Engineer: The target is a PIN domain-containing protein, and the site is a patch of helices and neighbouring loops on its surface. The starting design is a minibinder of 64 residues.

Target sequence: MDILLDTHAFLWLTYDAPELSEQAKILFRDVNNNIYFSVVSAWEISVKYQLGKLPLPKLPMDFIEEQRNIYNITTLDLNESSIRYLLTLPNYHKDPFDRMLICQALTHDLTLLTTDSFIRQYPVKTIW

Starting binder sequence: MKDFLDPSTSEQTRRNVYRRLARYYVKKYGKDSPKFYDLMEEQRKLIFGDNKELAREVLKEVLQ

The two are predicted to dock like this:
Amino acid sequence: MDILLDTHAFLWLTYDAPELSEQAKILFRDVNNNIYFSVVSAWEISVKYQLGKLPLPKLPMDFIEEQRNIYNITTLDLNESSIRYLLTLPNYHKDPFDRMLICQALTHDLTLLTTDSFIRQYPVKTIW
Amino acid sequence: MKDFLDPSTSEQTRRNVYRRLARYYVKKYGKDSPKFYDLMEEQRKLIFGDNKELAREVLKEVLQ
Repeated sequence: MDILLDTHAFLWLTYDAPELSEQAKILFRDVNNNIYFSVVSAWEISVKYQLGKLPLPKLPMDFIEEQRNIYNITTLDLNESSIRYLLTLPNYHKDPFDRMLICQALTHDLTLLTTDSFIRQYPVKTIW
Repeated sequence: MKDFLDPSTSEQTRRNVYRRLARYYVKKYGKDSPKFYDLMEEQRKLIFGDNKELAREVLKEVLQ
């Protein structure tokens, strides 16, 4: 399965948070799955850290790189075709980071690992 | 945009975040360094607010 993490899923994984579902833990352990982490989520984490809302033991990109290597997570870059898709999305919710992740999942045919019920209204594959 | 450390964030997640920071800073500065304790006081305010007892519990675990 080709899986795109939402930002919270990545953070819950890295902190061994109980918010992470048992199915999500199984998906991370399965070597047949390809796990992706978007630069859009890296940007969101960097903004939250800069605002003092997200404690990290090191600078955001150093933390993210370390954790991606531990969990064998591949970076997903943001291209113009994904951005172009944004204008076709319904306005079911306002979070610009989530909306861009949905675009990436749709244009790359990825399953989005998320618990967000608003995301289920979009024509995107989700799992939790 | 929902903050990672908001009122709905579990106590266990807050403990895990604080513990990760404590383990990182004790390795970097040492358990006898005033800088370690100054940094952990800043993090306590962000992670636990006024609840000093939870912070003390986690520090005791890390420093034993």

How do they fit together?

Analyst: The structures and binding outcomes here all come from a structure prediction model, and none is an experimental measurement. The binder's opening loop lies against target helix residues including His8, Trp12 and Tyr15. Its first helix touches two target loops, one from Asp16 to Glu19 and the other around Pro55 and Pro57. Its second helix also reaches target Pro55. Each mutant is compared with the parent, meaning the best design so far.

Engineer: What happens with aspartate 3 to phenylalanine? In the binder's opening loop, Asp3 only grazes target His8, Lys48 and Lys53.

Analyst: The mutant is expected to be a weaker binder. It has no reliable placement on the target, so its contacts are unknown. Losing a negative charge near two target lysines may be the cost.

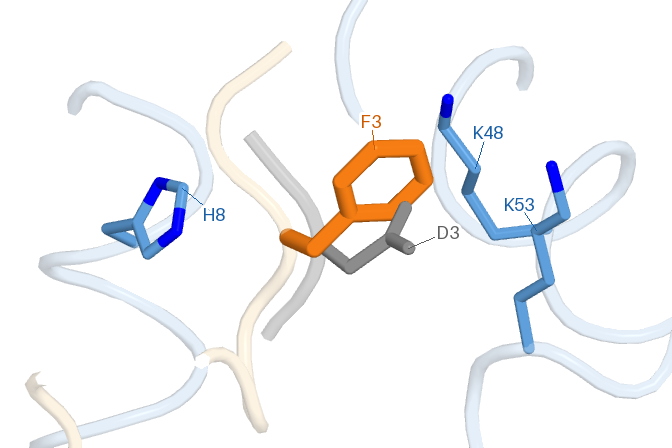
Binder aspartate 3 to phenylalanine, with the old side chain in gray, the new one in orange, and target His8, Lys48 and Lys53 in blue. Throughout, dashed lines are the polar contacts of just the one model drawn; the description keeps to bonds found in a majority of the models.

Engineer: And aspartate 3 to histidine, beside those same target residues?

Analyst: This too is expected to be a weaker binder, with an uncertain placement. Neither a polar ring nor a nonpolar one stands in for aspartate, which fits a preference for negative charge here.

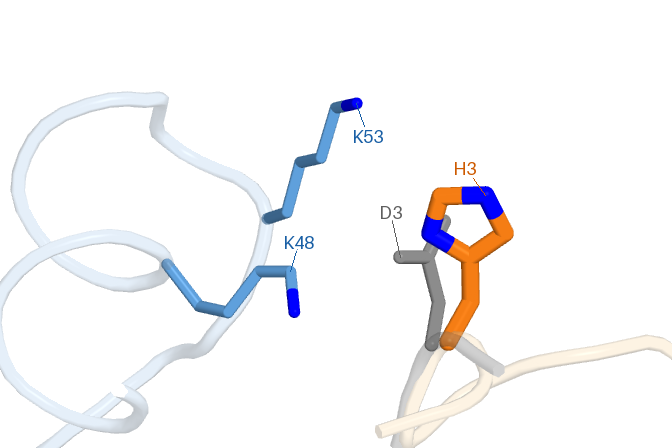
Binder aspartate 3 to histidine, with target Lys48 and Lys53.

Engineer: Take lysine 2 to isoleucine, threonine 9 to histidine and isoleucine 47 to valine together. In the binder's loop, Lys2 brushes target His8 and Lys48, and Thr9 brushes target Glu19. Ile47, in the second helix, rests on target Pro55.

Analyst: The combination is expected to be a much weaker binder. No dependable bound arrangement emerges, so contacts cannot tell us which substitution is responsible.

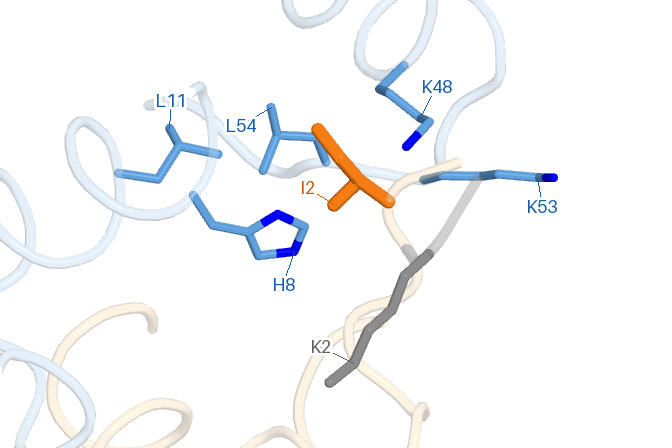
Binder lysine 2 to isoleucine, overlaid on the parent's pose, with target His8, Lys48 and Lys53.

Engineer: What about leucine 5 to tyrosine? This binder loop residue sits against target Pro55.

Analyst: With tyrosine, the design is expected to be a weaker binder, and its position on the target is unclear. Aromatic rings often stack well on proline, but the larger side chain may not fit the space leucine occupies.

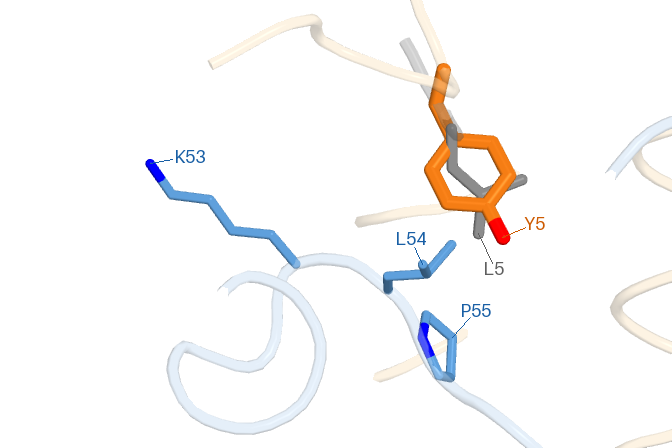
Binder leucine 5 to tyrosine, with target Lys53, Leu54 and Pro55.

Engineer: Another mutant has leucine 5 to valine, threonine 13 to phenylalanine and asparagine 16 to lysine. Binder Leu5 touches target Pro55. In the first helix, Thr13 rests on target Ala17 and hydrogen bonds to Glu19, while binder Asn16 hydrogen bonds to the backbone of target Tyr15 and Asp16.

Analyst: It is expected to be a far weaker binder, with no trustworthy pose. Phenylalanine cannot make threonine's side-chain hydrogen bond, but either of the other substitutions could also contribute.

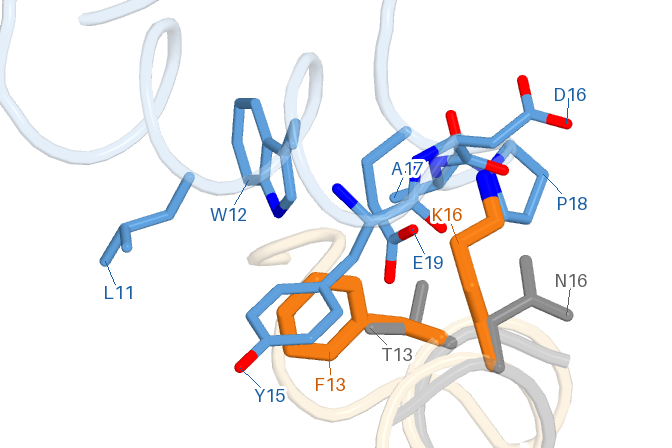
Binder threonine 13 to phenylalanine and asparagine 16 to lysine, overlaid on the parent's pose, with target Tyr15 through Glu19.

Engineer: How do aspartate 3 to leucine, valine 17 to isoleucine and leucine 21 to phenylalanine fare? Binder Asp3 lies by the target lysines. In the first helix, Val17 contacts target Tyr15 and Pro55, and Leu21 contacts target Leu56 and Pro57.

Analyst: That mutant is expected to be a much weaker binder and cannot be placed reliably. It removes the negative charge and enlarges two packed side chains, so lost attraction and crowding are both plausible.

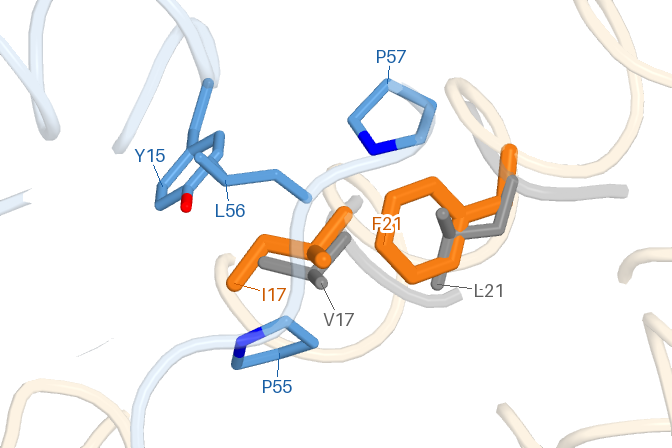
Binder leucine 21 to phenylalanine and valine 17 to isoleucine, with target Tyr15, Pro55, Leu56 and Pro57.

Engineer: Consider threonine 13 to glutamate, arginine 20 to glutamine and glutamate 41 to tyrosine. Binder Thr13 meets target Ala17 and Glu19. Arg20, in the first helix, lies on target Tyr15 and hydrogen bonds to the backbone of target Thr14. Glu41, in the second helix, has no consistent target contact.

Analyst: The result is expected to be a far weaker binder, its pose unresolved. A glutamate next to target Glu19 could be repelled, though this mutant does not isolate that effect.

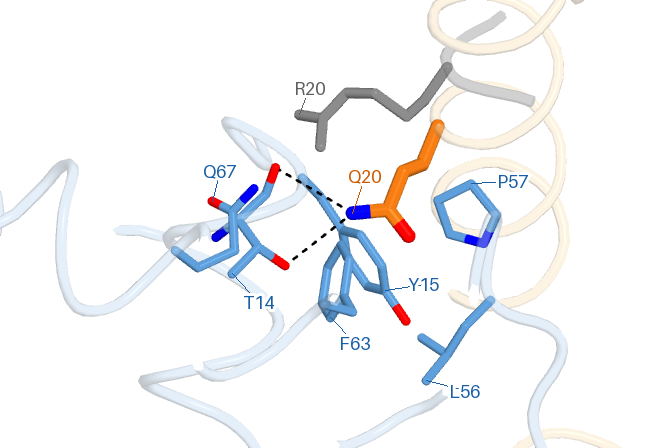
Binder arginine 20 to glutamine, with target Thr14, Tyr15 and Pro57.

Engineer: And arginine 20 to valine alone, at that contact with target Thr14 and Tyr15?

Analyst: This one is expected to be a stronger binder, and it becomes the parent. Binder Val20 gives up the backbone hydrogen bond and nestles against target Tyr15 and Pro57. A compact nonpolar side chain probably suits those rings better than a long, flexible, charged one.

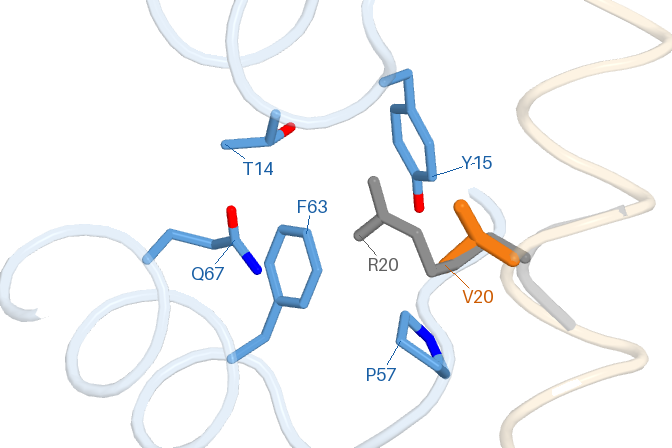
Binder arginine 20 to valine, with target Thr14, Tyr15 and Pro57.

Engineer: On that parent, what of lysine 2 to glutamate, phenylalanine 4 to isoleucine and threonine 13 to tyrosine? Binder Lys2 grazes target His8, Lys48 and Asp95. Phe4, in the same loop, sits among target His8, Leu11, Trp12, Tyr15 and Leu54. Binder Thr13 still meets target Ala17 and Glu19.

Analyst: Together they give what is expected to be a much weaker binder, without a credible placement. Isoleucine may underfill the phenylalanine's pocket, and tyrosine may be too bulky at 13, but the effects cannot be separated.

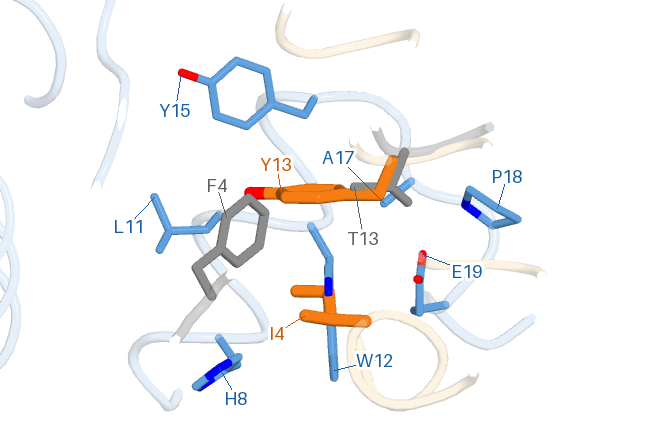
Binder phenylalanine 4 to isoleucine and threonine 13 to tyrosine, overlaid on the parent's pose, with target His8, Trp12, Tyr15 and Glu19.

Engineer: Next are leucine 21 to asparagine, tyrosine 25 to phenylalanine and leucine 46 to isoleucine. In the binder's first helix, Leu21 rests on target Leu56 and Pro57, which Tyr25 only skims. Leu46, in the second helix, touches target Pro55.

Analyst: The mutant is expected to be a stronger binder, so all three carry forward. Binder Asn21 hydrogen bonds to target Tyr15 and the Pro55 backbone while still touching Pro57. Binder Phe25 settles on target Pro57, and Ile46 keeps the Pro55 contact.

Elsewhere, binder Asp3 gains a salt bridge to target Lys53, binder Tyr24 gains packing and a hydrogen bond with target Glu66, and binder Val17 leaves target Pro55. An amide that satisfies polar groups beside a nonpolar patch may help, but the credit belongs to the set.

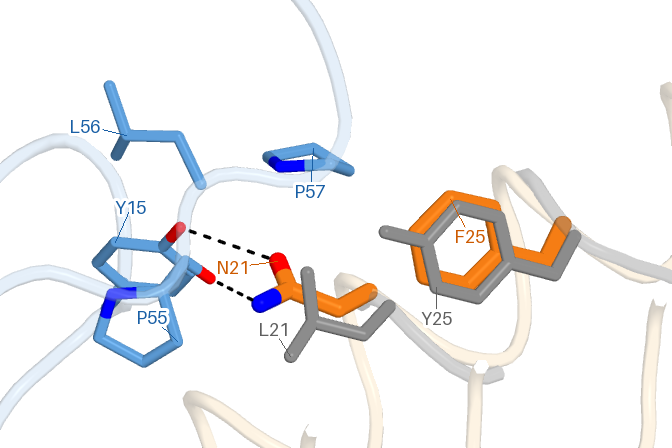
Binder leucine 21 to asparagine and tyrosine 25 to phenylalanine, with target Tyr15, Pro55, Leu56 and Pro57.

Engineer: What does asparagine 16 to lysine do by itself? Binder Asn16 hydrogen bonds to the backbone of target Tyr15 and Asp16.

Analyst: That design is expected to be a weaker binder. The lysine keeps a hydrogen bond to the target Asp16 backbone, adds a salt bridge to that residue, and lies against it and Pro18. However, the bond to target Tyr15 disappears, as does a backbone hydrogen bond between binder Ser10 and target Glu19. The salt bridge apparently does not repay those losses.

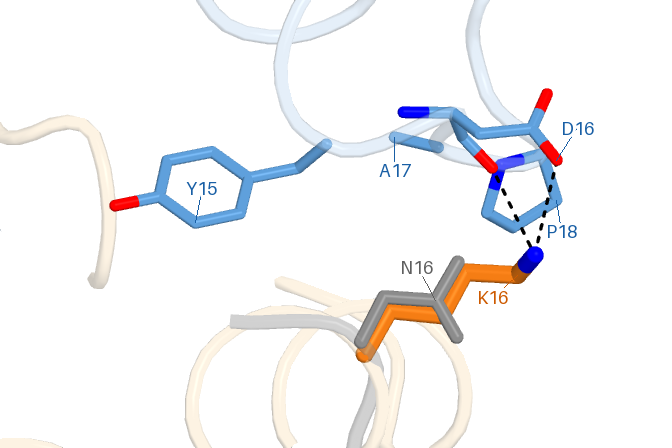
Binder asparagine 16 to lysine, with target Tyr15, Asp16, Ala17 and Pro18.

Engineer: And phenylalanine 4 to histidine, in the pocket lined by target His8, Leu11, Trp12, Tyr15 and Leu54?

Analyst: The histidine mutant is expected to be a far weaker binder, and where it sits is uncertain. A smaller, more polar ring probably matches this largely hydrophobic pocket poorly.

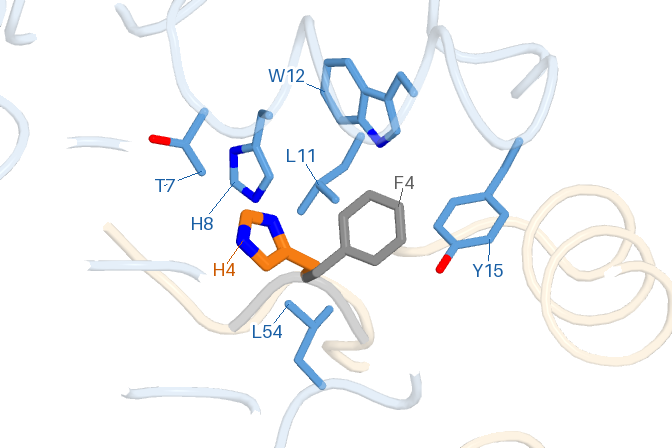
Binder phenylalanine 4 to histidine, with target His8, Leu11, Trp12, Tyr15 and Leu54.

Engineer: How about lysine 2 to arginine, tyrosine 24 to serine and glutamine 43 to asparagine? Binder Lys2 skims target His8, Lys48 and Asp95. Tyr24, in the first helix, lies against target Pro57, Lys58 and Glu66 and hydrogen bonds to Glu66 and Gln67. Gln43, in the second helix, rests on target Pro55.

Analyst: This is expected to be a stronger binder and becomes the parent. Binder Arg2 leans on target His8, binder Ser24 touches target Pro57 and hydrogen bonds to its backbone, and binder Asn43 hardly reaches target Pro55.

Binder Asp3 also gains a salt bridge to target Lys48, and binder Asn21 gains contact with target Leu56, while binder Met1 loses a backbone hydrogen bond to target Glu44. A closer fit along the proline loop may outweigh tyrosine's wider reach, though no substitution is isolated.

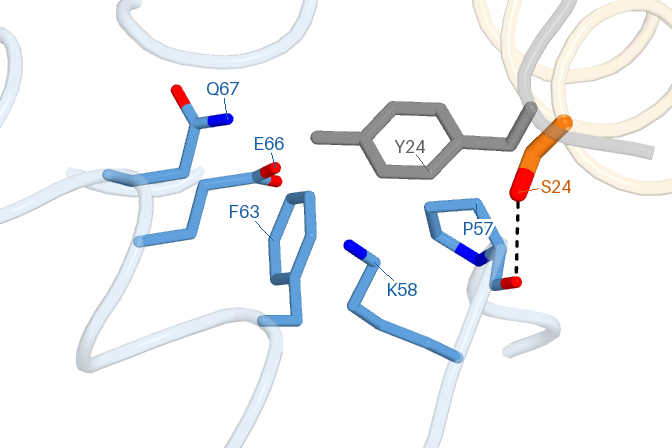
Binder tyrosine 24 to serine, with target Pro57, Lys58, Glu66 and Gln67.

Engineer: What follows from threonine 13 to isoleucine? Binder Thr13 still rests on target Ala17 and hydrogen bonds to Glu19.

Analyst: It is expected to be a much weaker binder, with no reliable pose. Isoleucine keeps threonine's branching but is larger and lacks the hydroxyl, suggesting that the hydrogen bond, the small size or both matter.

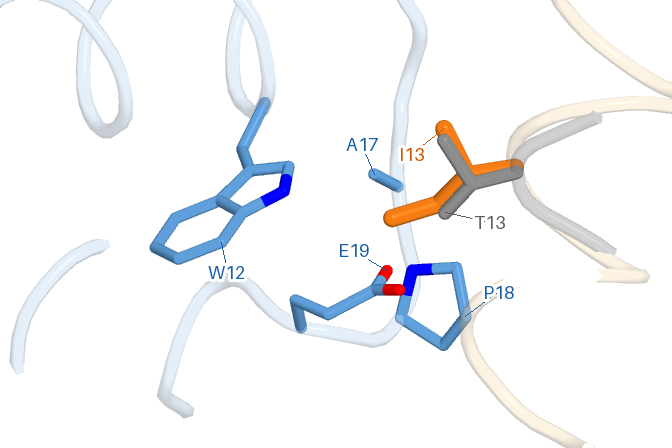
Binder threonine 13 to isoleucine, overlaid on the parent's pose, with target Trp12, Ala17, Pro18 and Glu19.

Engineer: And serine 8 to threonine? This binder loop residue just brushes target Glu19.

Analyst: Predicted binding is about the same, and the parent stays. Threonine makes the same glancing contact, so its extra methyl group probably has little to meet.

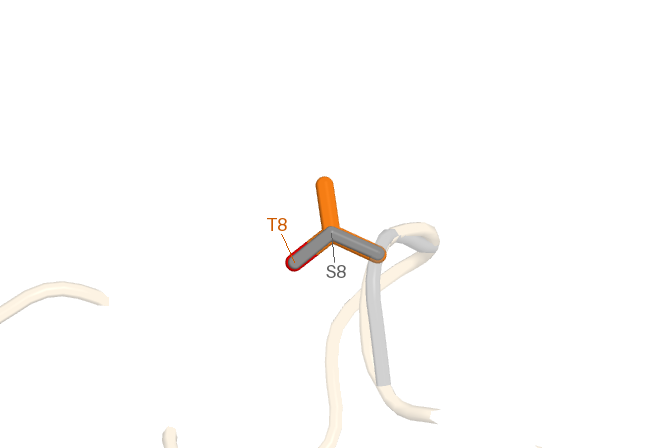
Binder serine 8 to threonine, with no target residue near enough to be drawn.

Engineer: Take methionine 1 to lysine, phenylalanine 4 to tyrosine and leucine 5 to tyrosine. Binder Met1 lies against target Thr7, His8 and Glu44, with backbone hydrogen bonds to Lys48 and Asp95. Binder Phe4 fills its pocket, and Leu5 touches target Pro55.

Analyst: This mutant is expected to be a far weaker binder. Binder Lys1 only grazes target His8. Binder Tyr4 hydrogen bonds to target Glu44 and contacts Thr7, His8, Leu11, Lys48 and Leu54, but loses Trp12 and Tyr15. Binder Tyr5 rests on target Leu54 and Pro55, and binder Asn43 now packs against Pro55 too.

The salt bridge from binder Asp3 to target Lys48 is lost, along with binder Asn21's bond to the target Pro55 backbone. The hydroxyl at 4 may draw the ring away from its aromatic neighbours, but the other substitutions could matter as much.

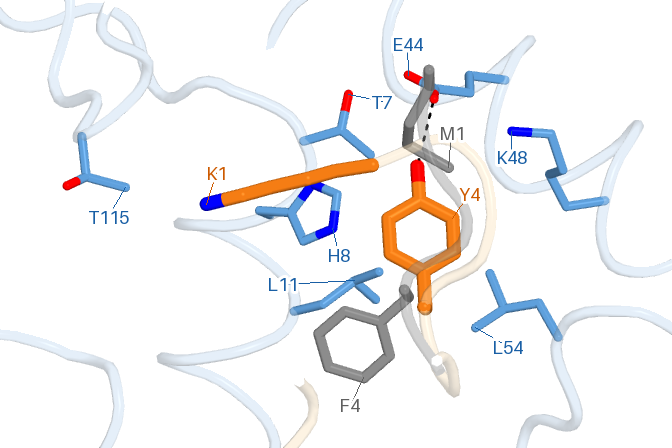
Binder phenylalanine 4 to tyrosine and methionine 1 to lysine, with target Thr7, His8, Glu44 and Lys48.

Engineer: What about threonine 13 to lysine, at the contact with target Ala17 and Glu19?

Analyst: With lysine there, the design is expected to be a much weaker binder and has no dependable placement. An opposite charge near target Glu19 seems not to replace a short side chain with a well-placed hydroxyl.

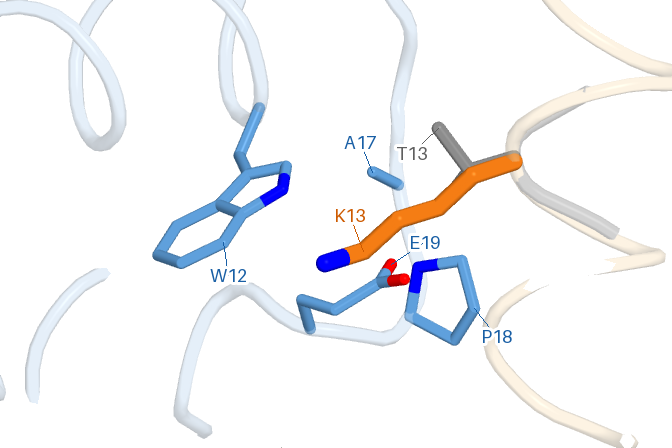
Binder threonine 13 to lysine, overlaid on the parent's pose, with target Trp12, Ala17, Pro18 and Glu19.

Engineer: Which design comes out best overall?

Analyst: The current parent, whose sequence is: MRDFLDPSTSEQTRRNVYRVNARSFVKKYGKDSPKFYDLMEENRKIIFGDNKELAREVLKEVLQ

It carries lysine 2 to arginine, arginine 20 to valine, leucine 21 to asparagine, tyrosine 24 to serine, tyrosine 25 to phenylalanine, glutamine 43 to asparagine and leucine 46 to isoleucine. It is expected to be a much stronger binder than the starting design, and its interface is predicted with confidence.

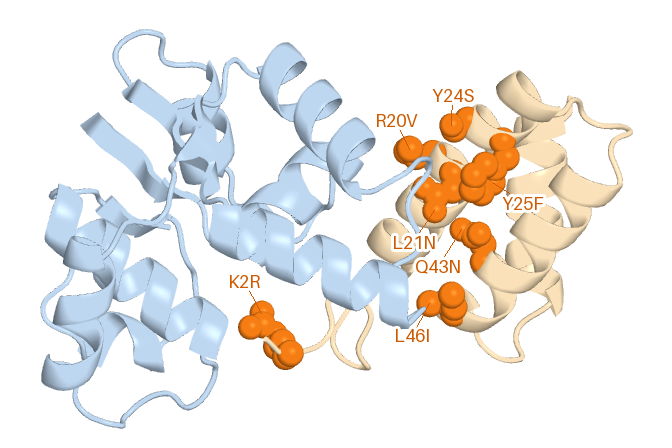
The whole final complex, with the target in pale blue, the binder in pale orange and side chains that differ from the start as orange spheres.

Engineer: So what does this target want from a binder?

Analyst: In the binder's opening loop, the predictions favor phenylalanine at 4 for the pocket by target Trp12 and Tyr15, aspartate at 3 near the target lysines, and leucine over tyrosine at 5. Binder Met1 adds contacts, though its role is never isolated. In the first helix, they favor short, neutral hydrogen bonders: Thr13 for target Glu19, and Asn16 for the target backbone.

Facing target Tyr15 and the proline loop, they favor compact, nonpolar valine at 20. Binder Asn21 and Ser24 hydrogen bond to that loop's backbone, while Phe25, Ile46 and Ile47 cover its prolines, though support for these comes only from combined substitutions.

The things to avoid are removing the negative charge at 3, putting a more polar ring at 4, enlarging the side chain at 13, and trading the hydrogen bonds at 13 or 16 for a lysine just because an acidic target residue is nearby.